# Fitting a nanobody to an archaeal enzyme

One threonine on our target meets all three binding loops of the starting nanobody. The target is an archaeal 16S rRNA aminocarboxypropyltransferase, possibly a single domain of it. Every structure and binding effect here comes from computation rather than measurement.

Target sequence: MLPKKYSGIPRKLPPLLAGNPVNYSKINKLTTVEALASAAFILGNKELCSDLLAKFNWGHTFLELNENLLNDYQSAQSEDDVNSIITEYGYKKE

Starting nanobody: EVQLVESGGGLVQPGGSLRLSCAASGFQHSKPAGSWVRQAPGKGLEWIGEIWNTMVRWYNPSLKSLVTISRDNSKNTLYLQMNSLRAEDTATYYCTAANGVWAMGPDNHFYWGQGTTVTVSS

Numbering runs sequentially along each chain, not by an antibody scheme, making that threonine Thr32. Mutations are always in the binder.

## 1. Gly34His, Phe110Thr

How do Gly34His and Phe110Thr change affinity for the target?

Result: They probably lower it, so we keep the starting design. Binder Gly34 grazes target Thr32, and Phe110 rests against target Ala35. The variant cannot be placed reliably, leaving the cause open.

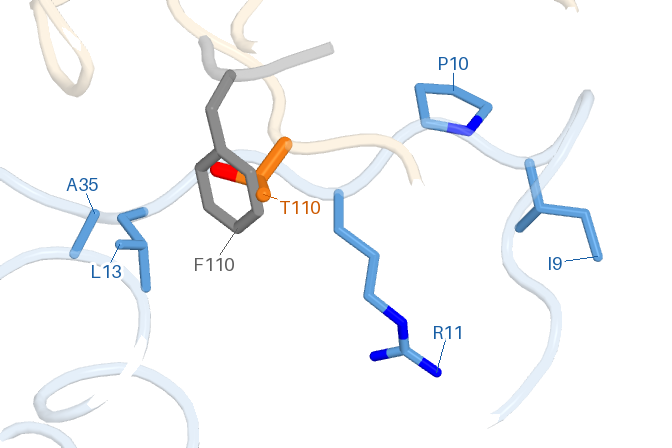
Phe110Thr, with the old side chain gray, the new one orange, and target residues including Arg11, Leu13 and Ala35 blue. These views use one predicted model apiece and draw its polar contacts as dashes; the description keeps to bonds found in a majority of the models.

## 2. Trp102Gly

Might we expect Trp102Gly to bind more poorly?

Result: No; it should bind better, and we carry it forward. This CDR3 position gives up target Val22, Asn23 and Lys29, while binder Phe110 gains target Arg11. Perhaps flexible glycine lets the loop settle more comfortably.

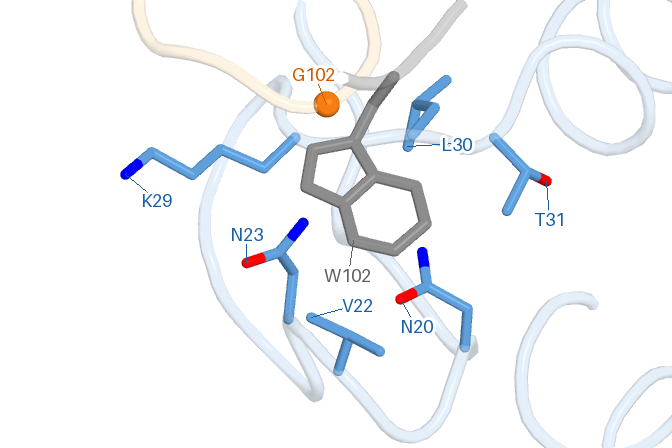
Trp102Gly beside target Val22, Asn23 and Lys29.

## 3. Trp58Leu, Met104Ile, His109Val

Our budget covers only improvements. Does Trp58Leu with Met104Ile and His109Val qualify?

Result: It doesn't; predicted binding falls. On the target, leucine trades Pro21 and Trp58 for Phe56, isoleucine loses Lys29, and valine trades Pro10 for Arg11. We cannot separate their effects.

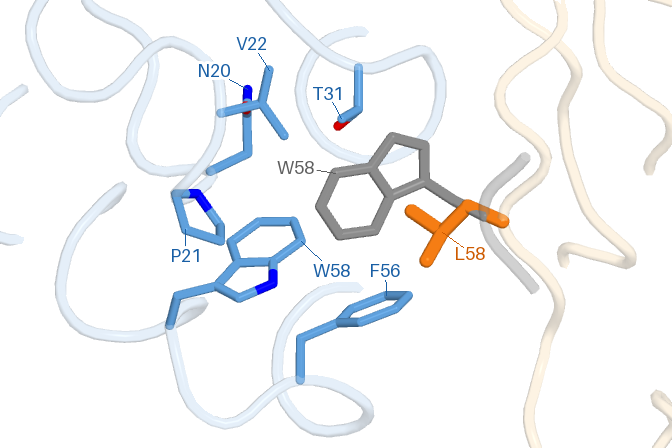
Binder Trp58Leu near target Pro21, Phe56 and Trp58.

## 4. Val101Gly, Pro106Gly, Asp107Trp

What do Val101Gly, Pro106Gly and Asp107Trp do to affinity?

Result: They probably raise it, and we keep all three. Unlike the aspartate, Trp107 nestles among target Lys12, Leu13, Pro14, Glu79, Val82 and Ile86, hydrogen-bonding to Asn83. The binder's Gly106 backbone bonds to target Asn28 and Lys92, while position 101 still only brushes Asn28. A more pliable loop may help the large ring fit, but the credit belongs to the set.

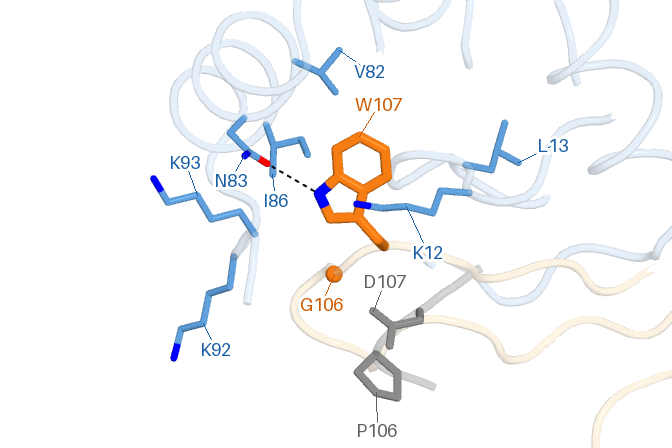
Asp107Trp and Pro106Gly with target Leu13, Asn83, Ile86 and Lys92.

## 5. Asn108Tyr

Would you expect poorer binding from Asn108Tyr?

Result: No; binding should be similar, and Asn108 stays. Tyrosine keeps the backbone pairing with target Leu13 but exchanges side-chain hydrogen bonds to Leu13, Pro14 and Asn28 for packing against Leu30 and Ala35. The trade seems even.

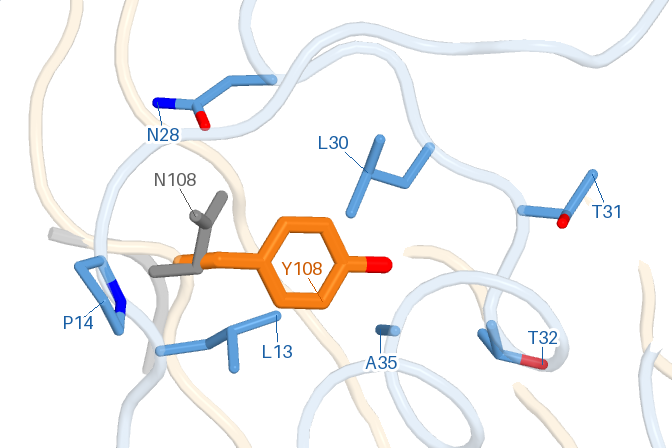
Asn108Tyr among target Leu13, Asn28, Leu30 and Ala35.

## 6. Trp52Phe, Trp107Phe

If we pay only for tighter binding, do Trp52Phe and Trp107Phe qualify?

Result: They don't; predicted binding drops sharply. Position 52 retains its partners. Phe107 keeps most packing but loses target Glu79 and, lacking a ring NH, the bond to Asn83. Bonds to target Thr32 and Val33 also disappear elsewhere, so several losses may contribute.

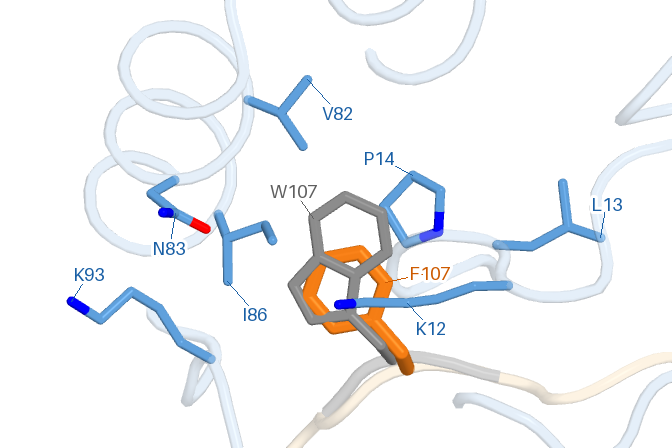
Trp107Phe beside target Pro14, Asn83 and Ile86.

## 7. Ser35Leu, Gly101Tyr

How does affinity respond to Ser35Leu and Gly101Tyr?

Result: It probably falls steeply. The small originals lie against target Thr32 and near Asn28, respectively. Crowding is plausible, though there is no dependable model of this complex.

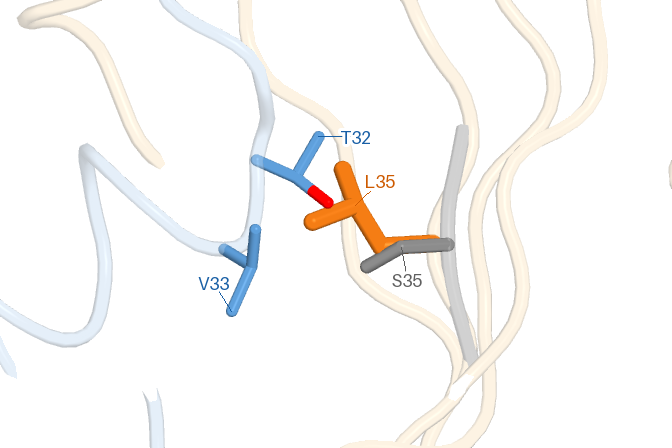
Ser35Leu laid onto the earlier pose, near target Thr32 and Val33.

## 8. Tyr59Asp

Might Tyr59Asp weaken binding?

Result: Yes, much poorer binding is expected. Tyrosine only skims target Phe56, and aspartate holds no lasting contact. The damage may be indirect: binder Trp47 and Glu50 lose hydrogen bonds to target Thr32 and Val33, and binder Pro61 leaves target Lys55.

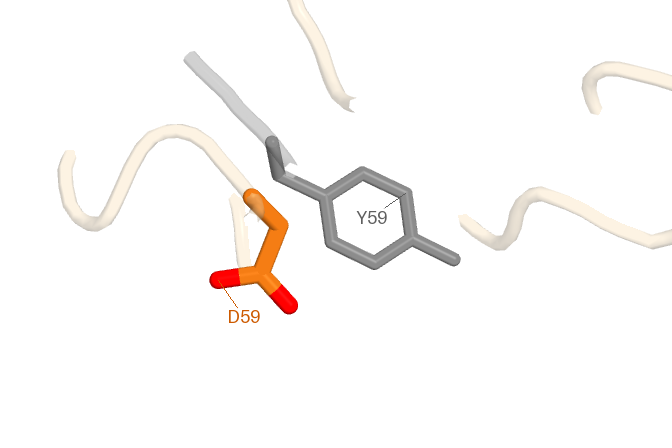
Tyr59Asp, with no target residue close enough to draw.

## 9. Glu50Thr, Gly105Val

Does Glu50Thr with Gly105Val earn a place in our budget?

Result: No; computed binding is far weaker, with no trustworthy placement. Glu50 hydrogen-bonds to target Thr32 and Val33, and Gly105 to target Asn28. Threonine may be too short, or valine may strain the loop.

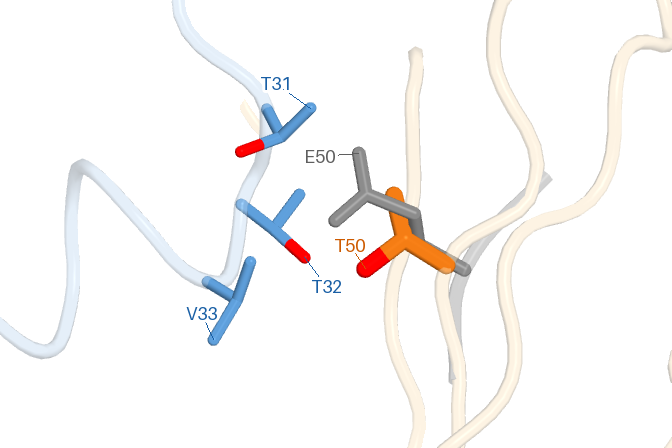
Glu50Thr overlaid on the earlier pose, beside target Thr31, Thr32 and Val33.

## 10. Tyr59Leu, Trp107Phe, Phe110Trp

Which way do Tyr59Leu, Trp107Phe and Phe110Trp move affinity?

Result: Probably far down. We again remove the ring NH that can bond to target Asn83, but with three mutations and an uncertain binding arrangement, we cannot assign blame.

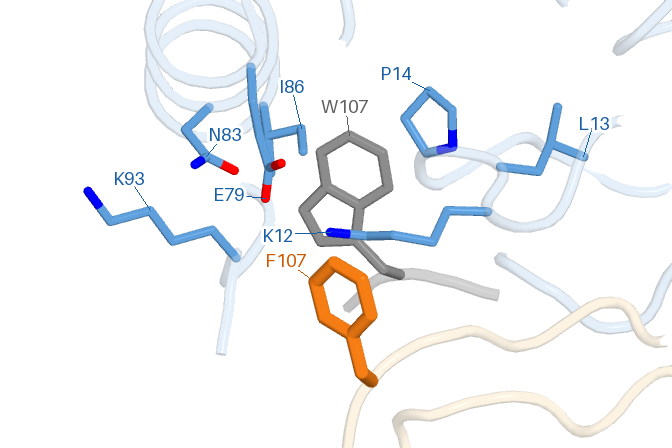
Trp107Phe laid onto the earlier pose, among target Pro14, Glu79 and Asn83.

## 11. Trp58Leu, Gly101Asn, Phe110Met

Should we expect weaker binding from Trp58Leu, Gly101Asn and Phe110Met?

Result: Yes, it is predicted to be far weaker. Leucine gains target Phe56 but loses Asn20, Pro21, Val22 and Trp58. Methionine keeps the backbone bond to target Arg11 without the ring's packing, and asparagine finds no stable partner. Broad aromatic faces may suit positions 58 and 110.

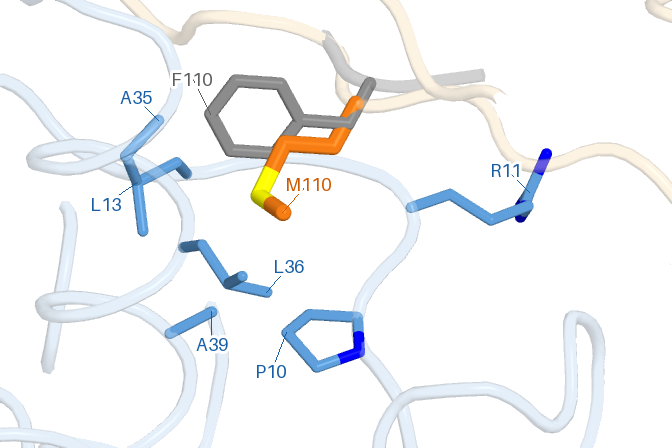
Phe110Met near target Arg11, Leu13 and Ala35.

## 12. His109Ile

Is His109Ile worth buying, if only gains count?

Result: It isn't; modelled binding declines. Both side chains touch target Lys12, but binder Gly102 and Met104 lose their backbone bonds to target Asn28 and Lys92. The effect may travel along the loop.

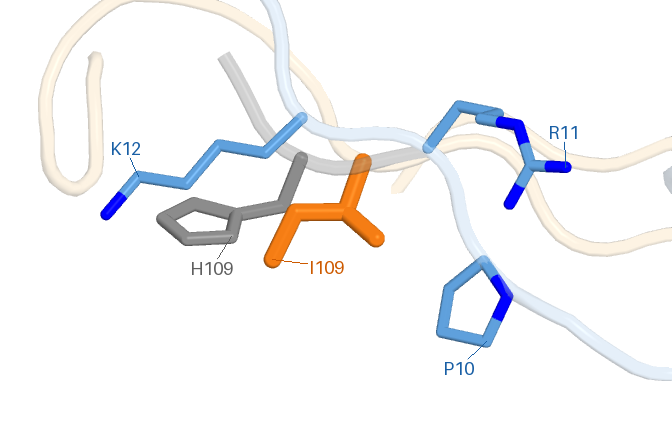
His109Ile beside target Pro10, Arg11 and Lys12.

## 13. Trp52Ala, Trp58Gly, Phe110Leu

How do Trp52Ala, Trp58Gly and Phe110Leu alter affinity?

Result: They probably lower it. Positions 52 and 58 release the target surface around Val22 and Thr31, and leucine retains only the backbone bond to target Arg11. New contacts elsewhere, with target Thr32 and Leu48, may cushion the loss.

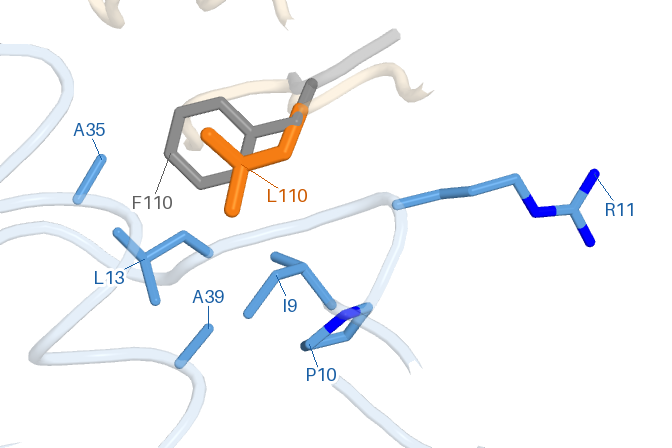
Phe110Leu near target Arg11, Leu13 and Ala35.

## 14. Asn108Asp

Could Asn108Asp bind more poorly?

Result: Yes, poorer binding is expected. Hydrogen bonds to target Leu13, Pro14 and Asn28 vanish, and the binder shifts. Aspartate's charged side chain cannot donate hydrogen bonds and, unlike tyrosine in step 5, adds no packing, which may explain the difference.

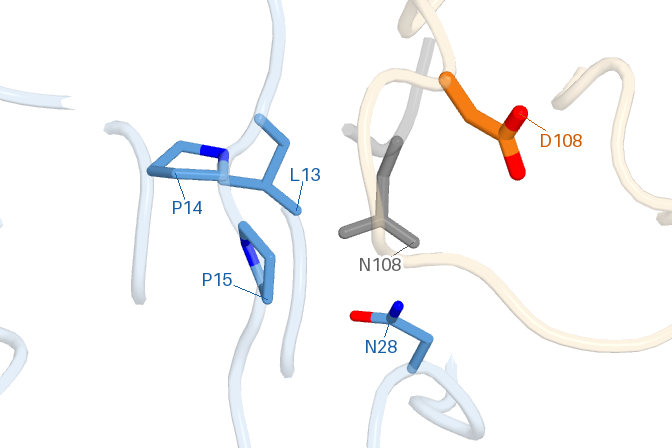
Asn108Asp with target Leu13, Pro14 and Asn28.

## 15. Glu50Asn, Ala103Val

Would Glu50Asn with Ala103Val justify our spending?

Result: No; predicted binding plunges. Ala103 scarcely meets target Ile27, whereas Glu50 grips target Thr32 and Val33. Losing glutamate's reach and charge is a plausible cause, but no reliable structure emerges to check it.

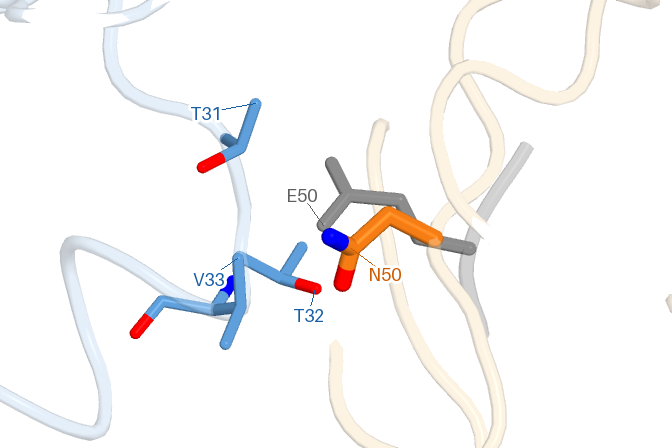
Glu50Asn overlaid on the earlier pose, near target Thr31, Thr32 and Val33.

## 16. Ser35Ala, Met104Gln, Trp107Met

What happens to affinity with Ser35Ala, Met104Gln and Trp107Met?

Result: It probably drops. Alanine still touches target Thr32, but glutamine loses target Lys92, and Met107 leaves the tryptophan's pocket as the binder shifts. A slender chain may anchor less well than a ring.

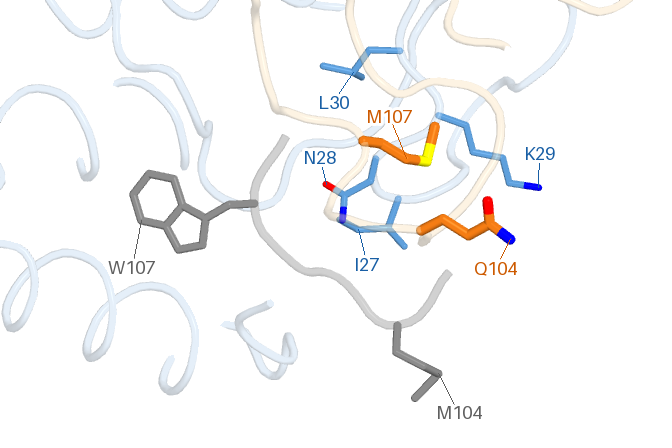
Trp107Met and Met104Gln near target Asn28 and Leu30, with the old binder laid onto the new pose.

## 17. Ala98Leu, Gly100His

Might Ala98Leu with Gly100His bind more poorly?

Result: No; it should bind far better, and it becomes the best design so far. Neither original residue holds a steady contact. Now leucine presses against target Leu30, Thr32 and Ala35, while histidine lies along target Asn28, Lys29 and Leu30, hydrogen-bonding to the Leu30 backbone. Together they appear to fill unused space.

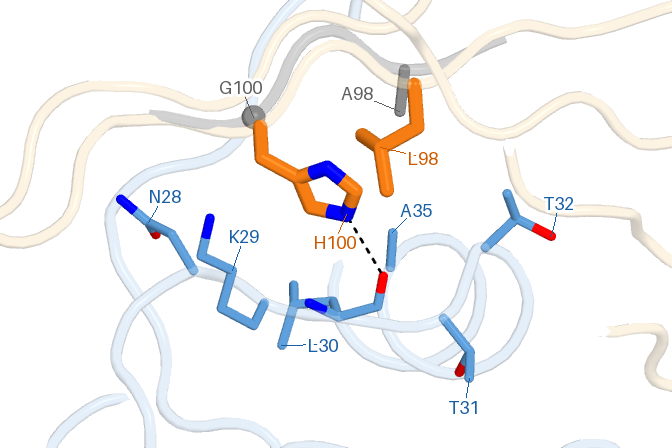
Ala98Leu and Gly100His against target Asn28, Leu30, Thr32 and Ala35.

## 18. Glu50Gln, Asn108Trp

On our improvements-only budget, do Glu50Gln and Asn108Trp qualify?

Result: They don't; predicted binding falls heavily. Glutamine loses the bond to target Val33's backbone. Tryptophan gains packing on target Leu30 and Ala35 but drops the side-chain bond to Leu13, and binder His100 loses its bond to target Leu30. Lost charge or crowding could be responsible.

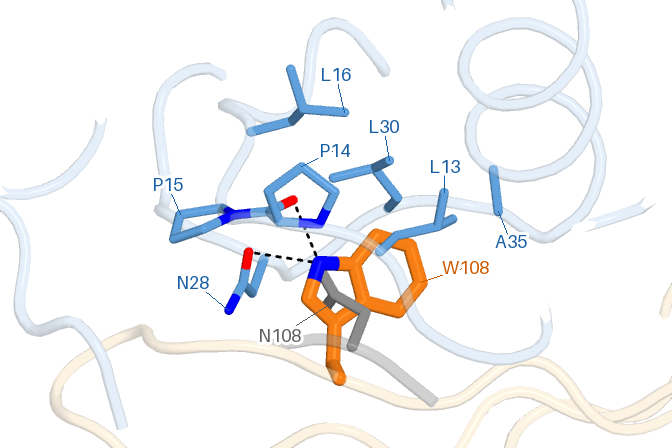
Asn108Trp among target Leu13, Asn28, Leu30 and Ala35.

## What does this target want?

The best design overall comes from step 17 and is predicted to bind far better than the start. It carries Ala98Leu, Gly100His, Val101Gly, Trp102Gly, Pro106Gly and Asp107Trp.

Final sequence: EVQLVESGGGLVQPGGSLRLSCAASGFQHSKPAGSWVRQAPGKGLEWIGEIWNTMVRWYNPSLKSLVTISRDNSKNTLYLQMNSLRAEDTATYYCTALNHGGAMGGWNHFYWGQGTTVTVSS

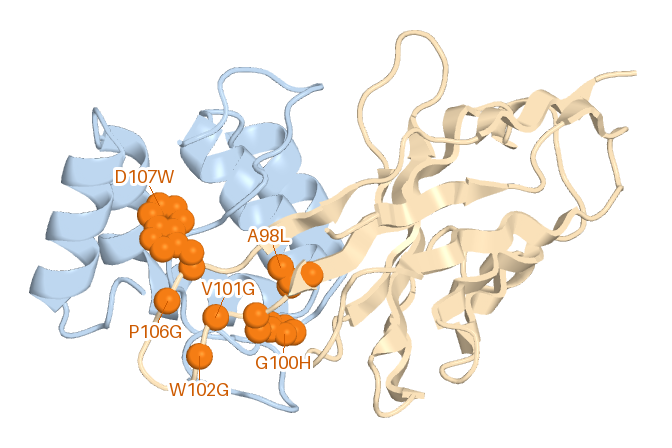
The final complex, with the target pale blue, the binder pale orange, and side chains that differ from the start as orange spheres.

The predictions favor a CDR3 that combines flexibility with well-placed bulk. Binder Trp107 supplies a large ring and a hydrogen-bond donor for target Asn83. Hydrophobic Leu98 and polar His100 cover the surface around target Leu30, while binder glycines 102, 105 and 106 offer their backbones to target Asn28.

They also favor keeping binder Glu50 for its bonds to target Thr32 and Val33, aromatic rings at 52, 58 and 110, and asparagine at 108, where tyrosine does about as well. Much of this evidence comes from combined mutations, so individual preferences remain inferences.

The predictions argue against replacing the binder's Glu50, shrinking its Trp107, or placing aspartate at 59 or 108 or isoleucine at 109. As binder Tyr59 suggests, even a residue that hardly meets the target may support those that do.